A histidine sits midway along a helix of the target, with a proline and a tyrosine just before it and a lysine, a serine and an aspartate beyond. This stretch belongs to a GST N-terminal domain-containing protein from Atopobiaceae, and our binder is a nanobody of 112 residues.

Target sequence: MATANLELFFKPSCPYCHKVLSFMDANNIKLPLHDIEADEASRERLINEGGKRQVPCLFIDGTALYESNDIIEYLKKTFGASSTGEGEKDSSTSTGGSCTIGGGCSF

Starting nanobody: EVQLVESGGGLVQAGGSLRLSCVASGISISTSLMAWYRQPPGNERDWVATITSKLIFYADSVKGRFTVSRDNAKNTLYLQMNSLEPEDTATYYCWDVYNEIWGQGTLVTVSS

The predicted pose of the binder on its target:
């Protein structure tokens, strides 16, 4: 059984966050969501506990997992979700992408 | 090979409307995660909107004025821009999130 405490940190302007959110929606995965632009406490928690200043970030029992493709792989394993979900044709040579908290996205 | 080609840019007066197109080849637009970005003169590229199969996300600065859509039969992504402002002047790009491919861009100039 998947009993880990999962929380997703994101910002609305991040296409890699949108990739993770779209995967979750396509597979009916519901997690607590933390918008780091709307909620200062969430931004501070990401900075202080995550170890990097970037999103998307999945906290797994308080331990940060970064990079959109790595997050999706974890969710796939944890929830038994299909690798052929929303937008499944990903780049297999990339761990995914991310966006910095105060800046642009890493492409 | 994946290619994205934007078109429809031009000169338009403030308050006007313009519709941009992004024609894709080498991928199916219906299953892609696509985004619109814009690069104002002398500035970095700014996110405008993202479209997935079920969801559409917009930047606050364009919400209510811009609409993203797609025509799967033509494999084309659209950006309908209404109530244009001088601040919307930029080169507009479509971007394939999965393949990390940019189009060449199309220039939009909004005169006051």
């Amino acid at each position: 059984m998947a009993t880990a405490n999962l929380e997703l940190f994101f910002k609305p302007s991040c296409p890699y966050c949108h990739k993770v959110l779209s995967f979750m929606d396509a597979n009916n995965i519901k997690l607590p969501l933390h918008d780091i632009e709307a909620d200062e406490a969430s931004r501070e928690r990401l900075i202080n506990e995550g170890g990097k200043r970037q999103v998307p970030c999945l906290f797994i029992d308080g331990t940060a997992l970064y990079e959109s493709n790595d997050i999706i792989e974890y969710l796939k394993k944890t929830f038994g979700a299909s690798s052929t979900g929303e937008g499944e044709k990903d780049s297999s040579t990339s761990t995914g992408g991310s966006c910095t908290i105060g800046g642009g996205c890493s492409f | 090979e994946v290619q994205l080609v934007e078109s429809g840019g031009g000169l338009v007066q403030a308050g006007g409307s313009l519709r941009l197109s992004c024609v894709a080849s080498g991928i199916s637009i219906s299953t892609s995660l696509m985004a619109w970005y814009r690069q104002p003169p002398g500035n970095e590229r700014d996110w405008v909107a993202t479209i997935t199969s079920k969801l559409i996300f917009y930047a606050d600065s364009v919400k209510g004025r811009f609409t993203v859509s797609r025509d799967n039969a033509k494999n084309t992504l659209y950006l309908q821009m209404n109530s244009l402002e001088p601040e919307d002047t930029a080169t507009y790009y479509c971007w394939d999130v999965y393949n990390e491919i940019w189009g060449q861009g199309t220039l939009v100039t909004v005169s006051s």

The structures and binding effects described here are a model's predictions, and none has been measured. Numbering runs sequentially along each chain, without an antibody scheme.

At the start, the binder's Trp47, Thr50 and Phe57 gather around the target's His18. Trp95 and Val97 of CDR3 cover the target's Pro15 and Tyr16, while Leu33 and Tyr98 lie against its Lys19. Each step mutates the template, meaning the best design so far. Mutations come in pairs, so the two share any credit or blame.

## Step 1: Positions 54 and 55

Predicted affinity after Lys54→Gly/Leu55→Met improves. In CDR2, Leu55 rests on the target's Asp25, whereas the longer, flexible methionine reaches Ser22 as well. Lys54 only grazes the target, so glycine gives up little. The binder's Trp47 also gains contact with Pro15. Both mutations enter the template.

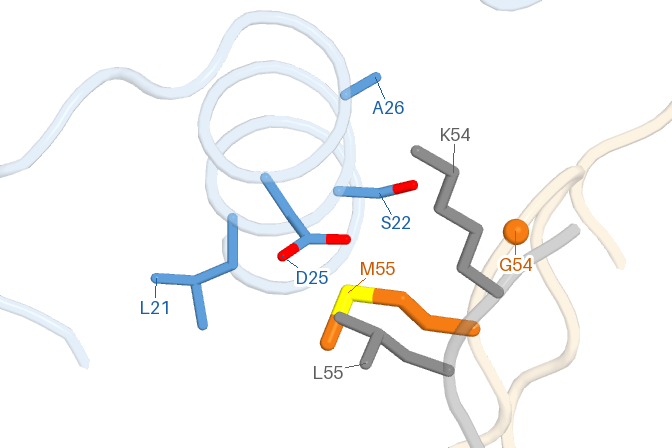
Leu55→Met and Lys54→Gly near the target's Ser22 and Asp25, with old side chains in gray, new ones in orange and target residues in blue. These views use one predicted model apiece and draw its polar contacts as dashes; only those that persist from model to model count as bonds in the text.

## Step 2: Positions 52 and 53

For Thr52→Tyr/Ser53→Glu, modelled binding is far lower. Thr52 of CDR2 packs against the target's Ser22 and hydrogen-bonds to it, while Ser53 makes only glancing contact. The variant has no reliable pose, perhaps because a large ring cannot fit where threonine does. The template stands.

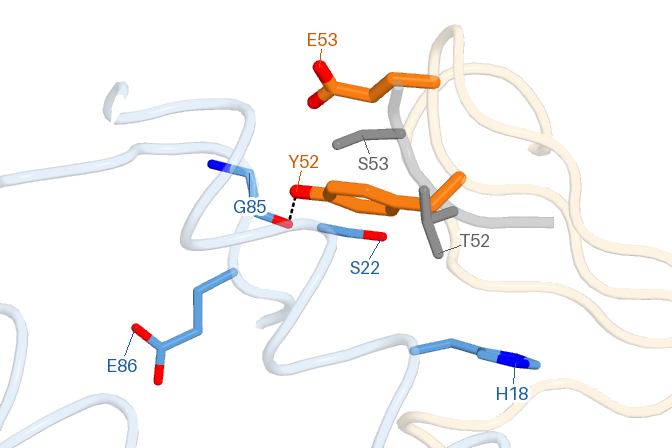
Thr52→Tyr and Ser53→Glu with the target's His18, Ser22 and Glu86.

## Step 3: Positions 31 and 98

The verdict on Thr31→His/Tyr98→Asp is a predicted improvement. In CDR3, Tyr98 merely leans on the target's Lys19, but aspartate forms a salt bridge with it. That pairing plausibly outweighs the like charge of the target's nearby Glu86 and the loss of the binder's Glu100 hydrogen bond to Tyr16. Position 31 in CDR1 hardly meets the target with either residue. Both mutations carry forward.

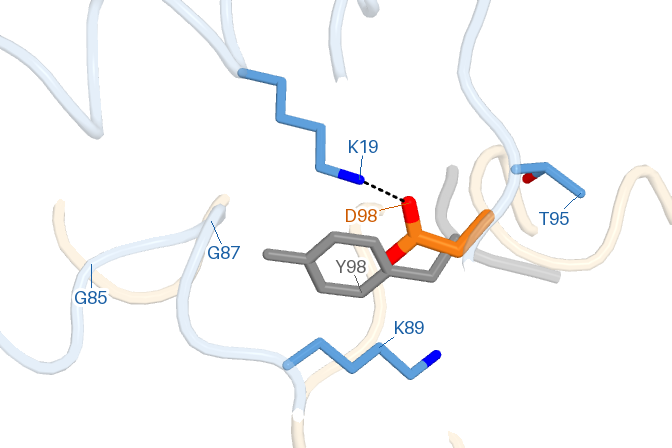
Tyr98→Asp with the target's Lys19, Gly87 and Lys89.

## Step 4: Positions 52 and 55

Expected affinity after Thr52→Gly/Met55→Leu is reduced. Glycine surrenders threonine's packing on the target's His18 and Ser22, along with the hydrogen bond to Ser22. Leucine keeps Asp25 but no longer reaches Ser22. Both mutations thus loosen the hold on the same serine, a likely reason for the decline. Neither is kept.

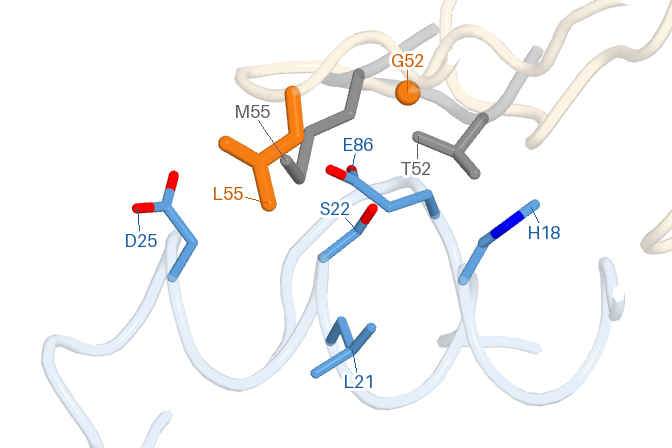
Met55→Leu and Thr52→Gly near the target's His18, Ser22 and Asp25.

## Step 5: Positions 33 and 97

With Leu33→Phe/Val97→Ile, computed binding is lower. Leu33 in CDR1 touches the target's Pro15 and Lys19, and phenylalanine retains only Lys19. Isoleucine keeps valine's contacts with Pro15 and Tyr16 and adds Lys19. This exchange does not clearly explain the loss, though the added bulk may fit poorly. The template is unchanged.

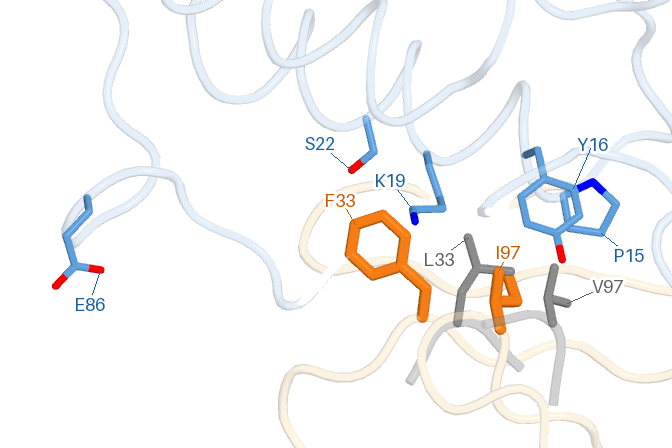
Val97→Ile and Leu33→Phe beside the target's Pro15, Tyr16 and Lys19.

## Step 6: Positions 35 and 52

The Ala35→Leu/Thr52→Asn variant is predicted to be a greatly impaired binder. Asparagine only brushes the target's Ser22, without threonine's hydrogen bond, and leucine in CDR1 gets no better grip on Pro15 than alanine. The pose shifts, taking the binder's Tyr37 and Trp47 off Pro15 and its Trp95 off Tyr16. Polarity alone appears insufficient at position 52, and we drop the pair.

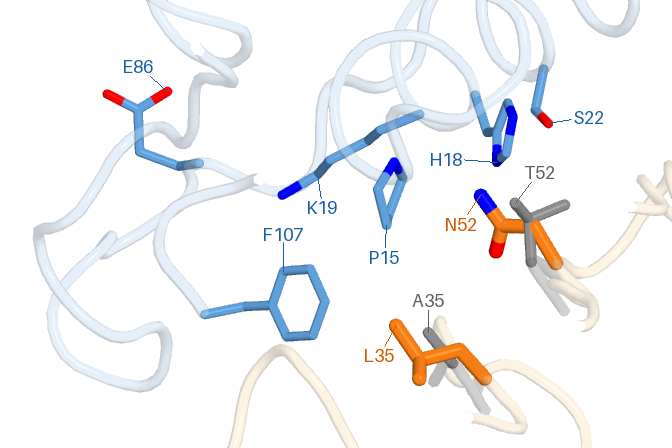
Thr52→Asn and Ala35→Leu with the target's Pro15, His18 and Ser22.

## Step 7: Positions 33 and 57

Predicted affinity after Leu33→Met/Phe57→Gln falls sharply. Phe57 in CDR2 lies against the target's His18 and Leu21, and Leu33 against Pro15 and Lys19. The variant cannot be placed with confidence. Losing the flat, nonpolar ring is a plausible cause, although methionine may contribute. The template stays.

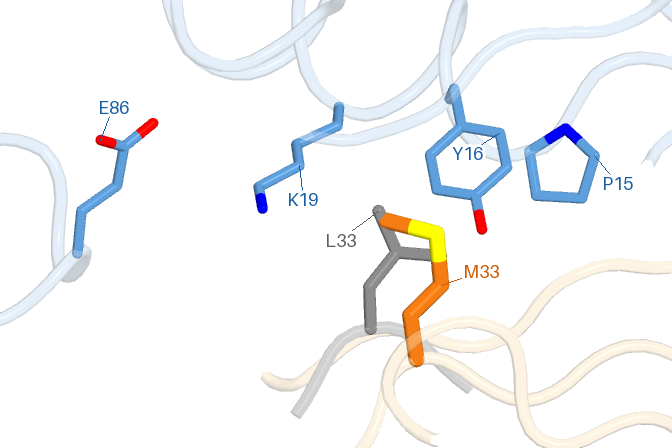
Leu33→Met near the target's Pro15, Tyr16 and Lys19.

## Step 8: Positions 32 and 33

For Ser32→Ala/Leu33→Asn, modelled binding is higher. Position 32 has no stable target contact before or after, and asparagine lets go of the target's Pro15 while keeping Lys19. The gains appear in CDR3 as the pose shifts: Val97 and Asp98 now pack against Lys19, and Glu100 recovers its hydrogen bond to Tyr16. A compact, neutral side chain at 33 may let that loop settle closer. This variant becomes the template.

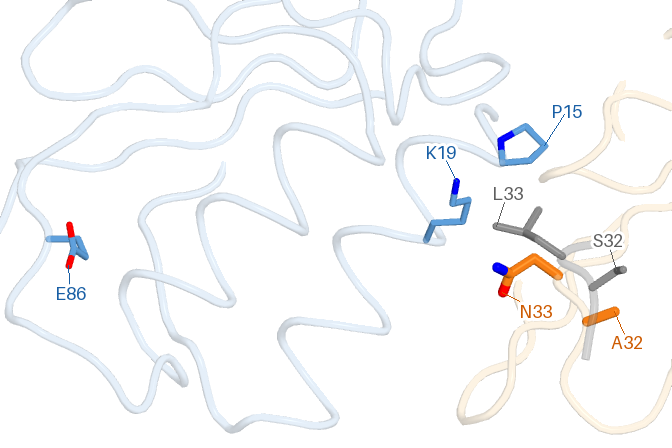
Leu33→Asn and Ser32→Ala with the target's Pro15 and Lys19.

## Step 9: Positions 54 and 98

The verdict on Gly54→Asn/Asp98→Gly is an impaired binder, by prediction. Asparagine gains hydrogen bonds to the target's Asp25 and the backbone of Ser22. Glycine, however, gives up the salt bridge and packing with Lys19, making a backbone hydrogen bond to the target's Thr93 instead. The binder's Val97 leaves Lys19 too. The hold on the lysine seems worth more than the new bonds, and we keep the template.

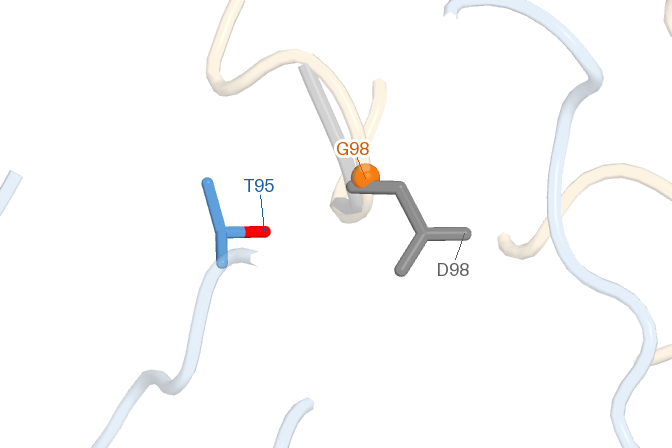
Asp98→Gly near the target's Thr95, with the old binder laid onto the new pose.

## Step 10: Positions 52 and 57

Expected affinity after Thr52→Ile/Phe57→Asn is greatly reduced. Isoleucine branches like threonine but has no hydroxyl for the target's Ser22, and asparagine lacks the ring that covers His18 and Leu21. No dependable pose emerges, and either loss could be responsible. Both mutations are discarded.

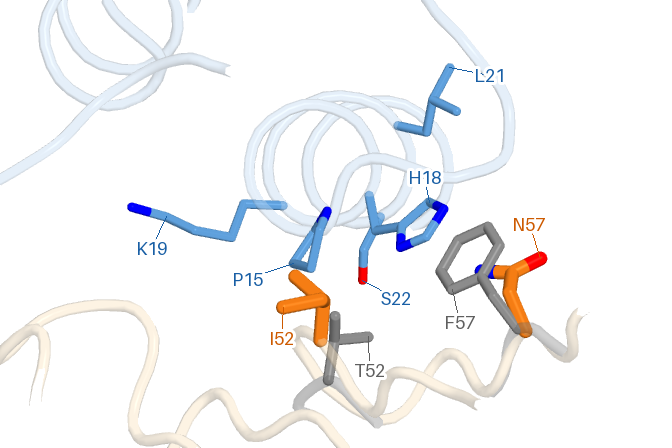
Thr52→Ile and Phe57→Asn near the target's His18, Leu21 and Ser22, with the variant laid onto the template's pose.

## Step 11: Positions 50 and 55

With Thr50→Leu/Met55→Leu, computed binding is much lower. Thr50 in CDR2 packs against the target's Pro15 and His18 and hydrogen-bonds to the histidine, a bond leucine's side chain cannot make. The variant finds no convincing pose. Since earlier designs with Leu55 do dock, position 50 is the stronger suspect. The template remains.

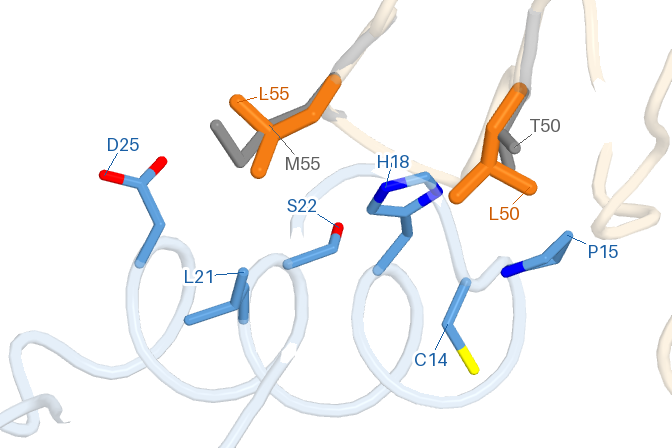
Thr50→Leu and Met55→Leu near the target's Pro15, His18, Ser22 and Asp25, with the variant laid onto the template's pose.

## Step 12: Positions 33 and 100

The Asn33→Asp/Glu100→Met variant is predicted to bind far more weakly. Despite its opposite charge, aspartate scarcely touches the target's Lys19, and the binder's Asp98 loses its packing there. Two acids may compete around one lysine. In CDR3, methionine replaces glutamate's hydrogen bond to Tyr16 with packing, and a new bond from the Val97 backbone to Tyr16 does not rescue the pair. We set it aside.

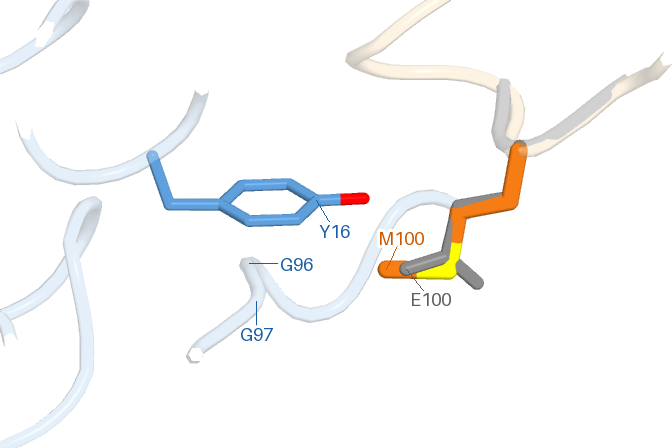
Glu100→Met beside the target's Tyr16, with the old binder laid onto the new pose.

## Step 13: Positions 52 and 57

Predicted affinity after Thr52→Ile/Phe57→Ala drops steeply. Isoleucine leaves the target's Ser22 for His18 and Lys19, while alanine keeps His18 but loses Leu21. The binder shifts, so that its Met55 moves from Asp25 to His18 and its Asn33 and Val97 come off Lys19. The original residues probably help keep the binder aligned along the helix, and the template retains them.

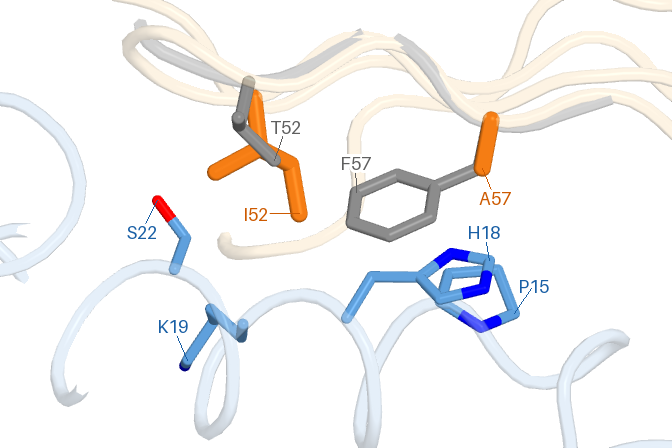
Thr52→Ile and Phe57→Ala near the target's His18, Lys19 and Ser22, with the old binder laid onto the new pose.

## Step 14: Positions 33 and 50

For Asn33→Asp/Thr50→Phe, modelled binding is far lower. Phenylalanine removes the hydroxyl that bonds to the target's His18 and brings a ring that may crowd Pro15. Aspartate again adds charge where neutral asparagine rests on Lys19. With no trustworthy pose, these explanations remain tentative. Neither mutation carries forward.

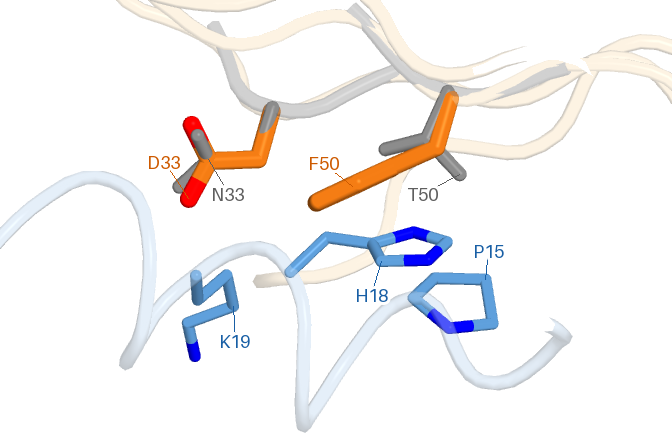
Thr50→Phe and Asn33→Asp near the target's Pro15, His18 and Lys19, with the variant laid onto the template's pose.

## Step 15: Positions 35 and 97

The verdict on Ala35→Leu/Val97→Ile is a large predicted impairment. Leucine now packs against the target's Pro15, which alanine only skims, but the binder's Tyr37 and Thr50 lose that proline. Isoleucine keeps Tyr16 while losing valine's contacts with Pro15 and Lys19, and Asp98 also stops packing on the lysine. Extra bulk seems to displace its neighbours here. The template holds.

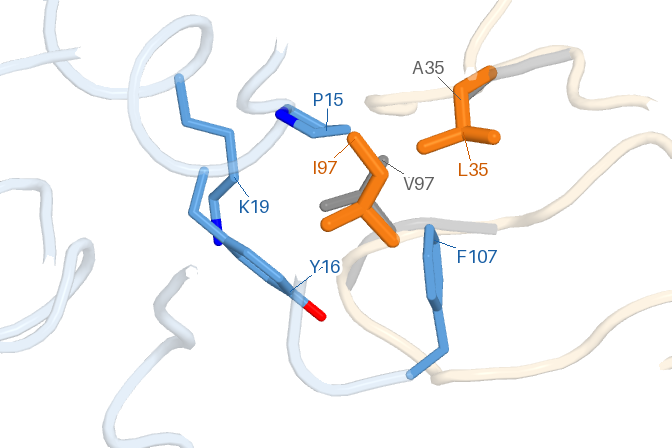
Val97→Ile and Ala35→Leu around the target's Pro15, Tyr16 and Lys19, with the old binder laid onto the new pose.

## Step 16: Positions 33 and 100

Expected affinity after Asn33→Glu/Glu100→Trp is much reduced. Glutamate packs on the target's Lys19 and hydrogen-bonds to its backbone, but forms no salt bridge. Tryptophan lies against the target's Tyr16 and Phe107, giving up the hydrogen bond to Tyr16. The pose shifts, Trp47 leaves Pro15, and Asp98 loses its packing on Lys19. The new contacts apparently cost better ones, so the pair is not kept.

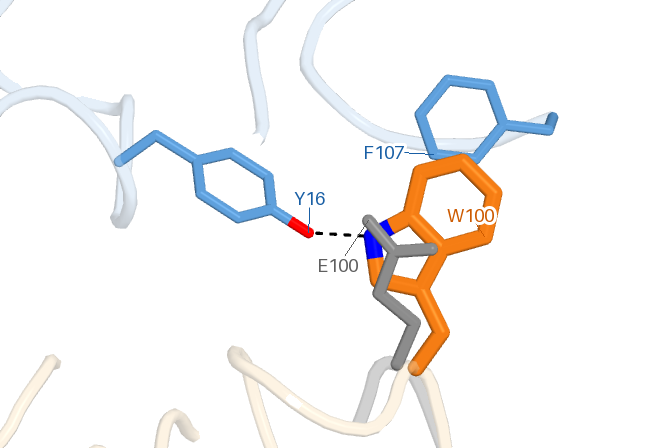
Glu100→Trp beside the target's Tyr16 and Phe107, with the old binder laid onto the new pose.

## The resulting design

The best design is the template from step 8, carrying Thr31→His/Ser32→Ala/Leu33→Asn/Lys54→Gly/Leu55→Met/Tyr98→Asp. It is predicted to bind far better than the starting nanobody, and its interface is modelled with confidence.

Final nanobody: EVQLVESGGGLVQAGGSLRLSCVASGISISHANMAWYRQPPGNERDWVATITSGMIFYADSVKGRFTVSRDNAKNTLYLQMNSLEPEDTATYYCWDVDNEIWGQGTLVTVSS

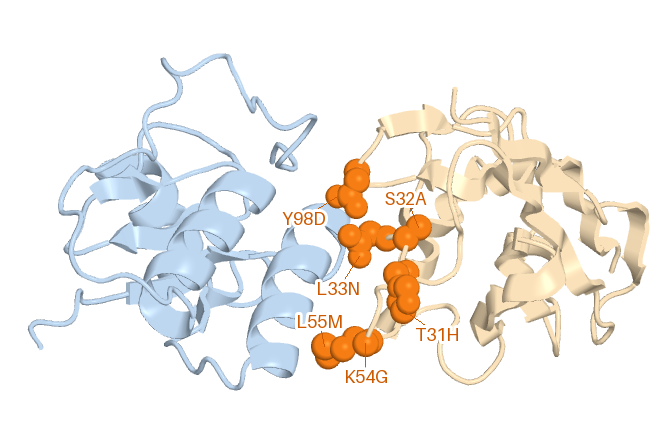
The final complex, with the target in pale blue, the binder in pale orange and side chains that differ from the start as orange spheres.

## What the target wants

The predictions favor small hydroxyl-bearing side chains facing the helix, with the binder's Thr50 bonding to the target's His18 and Thr52 to Ser22. Beside them, they favor an aromatic ring at 57 over His18 and Leu21, and a flexible methionine at 55 spanning Ser22 and Asp25.

The target's Lys19 appears best served by an acid at binder position 98, flanked by neutral Asn33 and compact Val97. The binder's Tyr37, Trp47, Trp95 and Val97 enclose Pro15, while Tyr16 takes packing from Trp95 and Val97 and a hydrogen bond from Glu100.

The same predictions argue against replacing either threonine, removing the ring at 57, adding bulk at 35 or 97, placing an acid at 33, or making 100 hydrophobic. These lessons all come from paired mutations, but together they suggest that a new contact is seldom worth disturbing the fit around Pro15, His18, Lys19 and Ser22.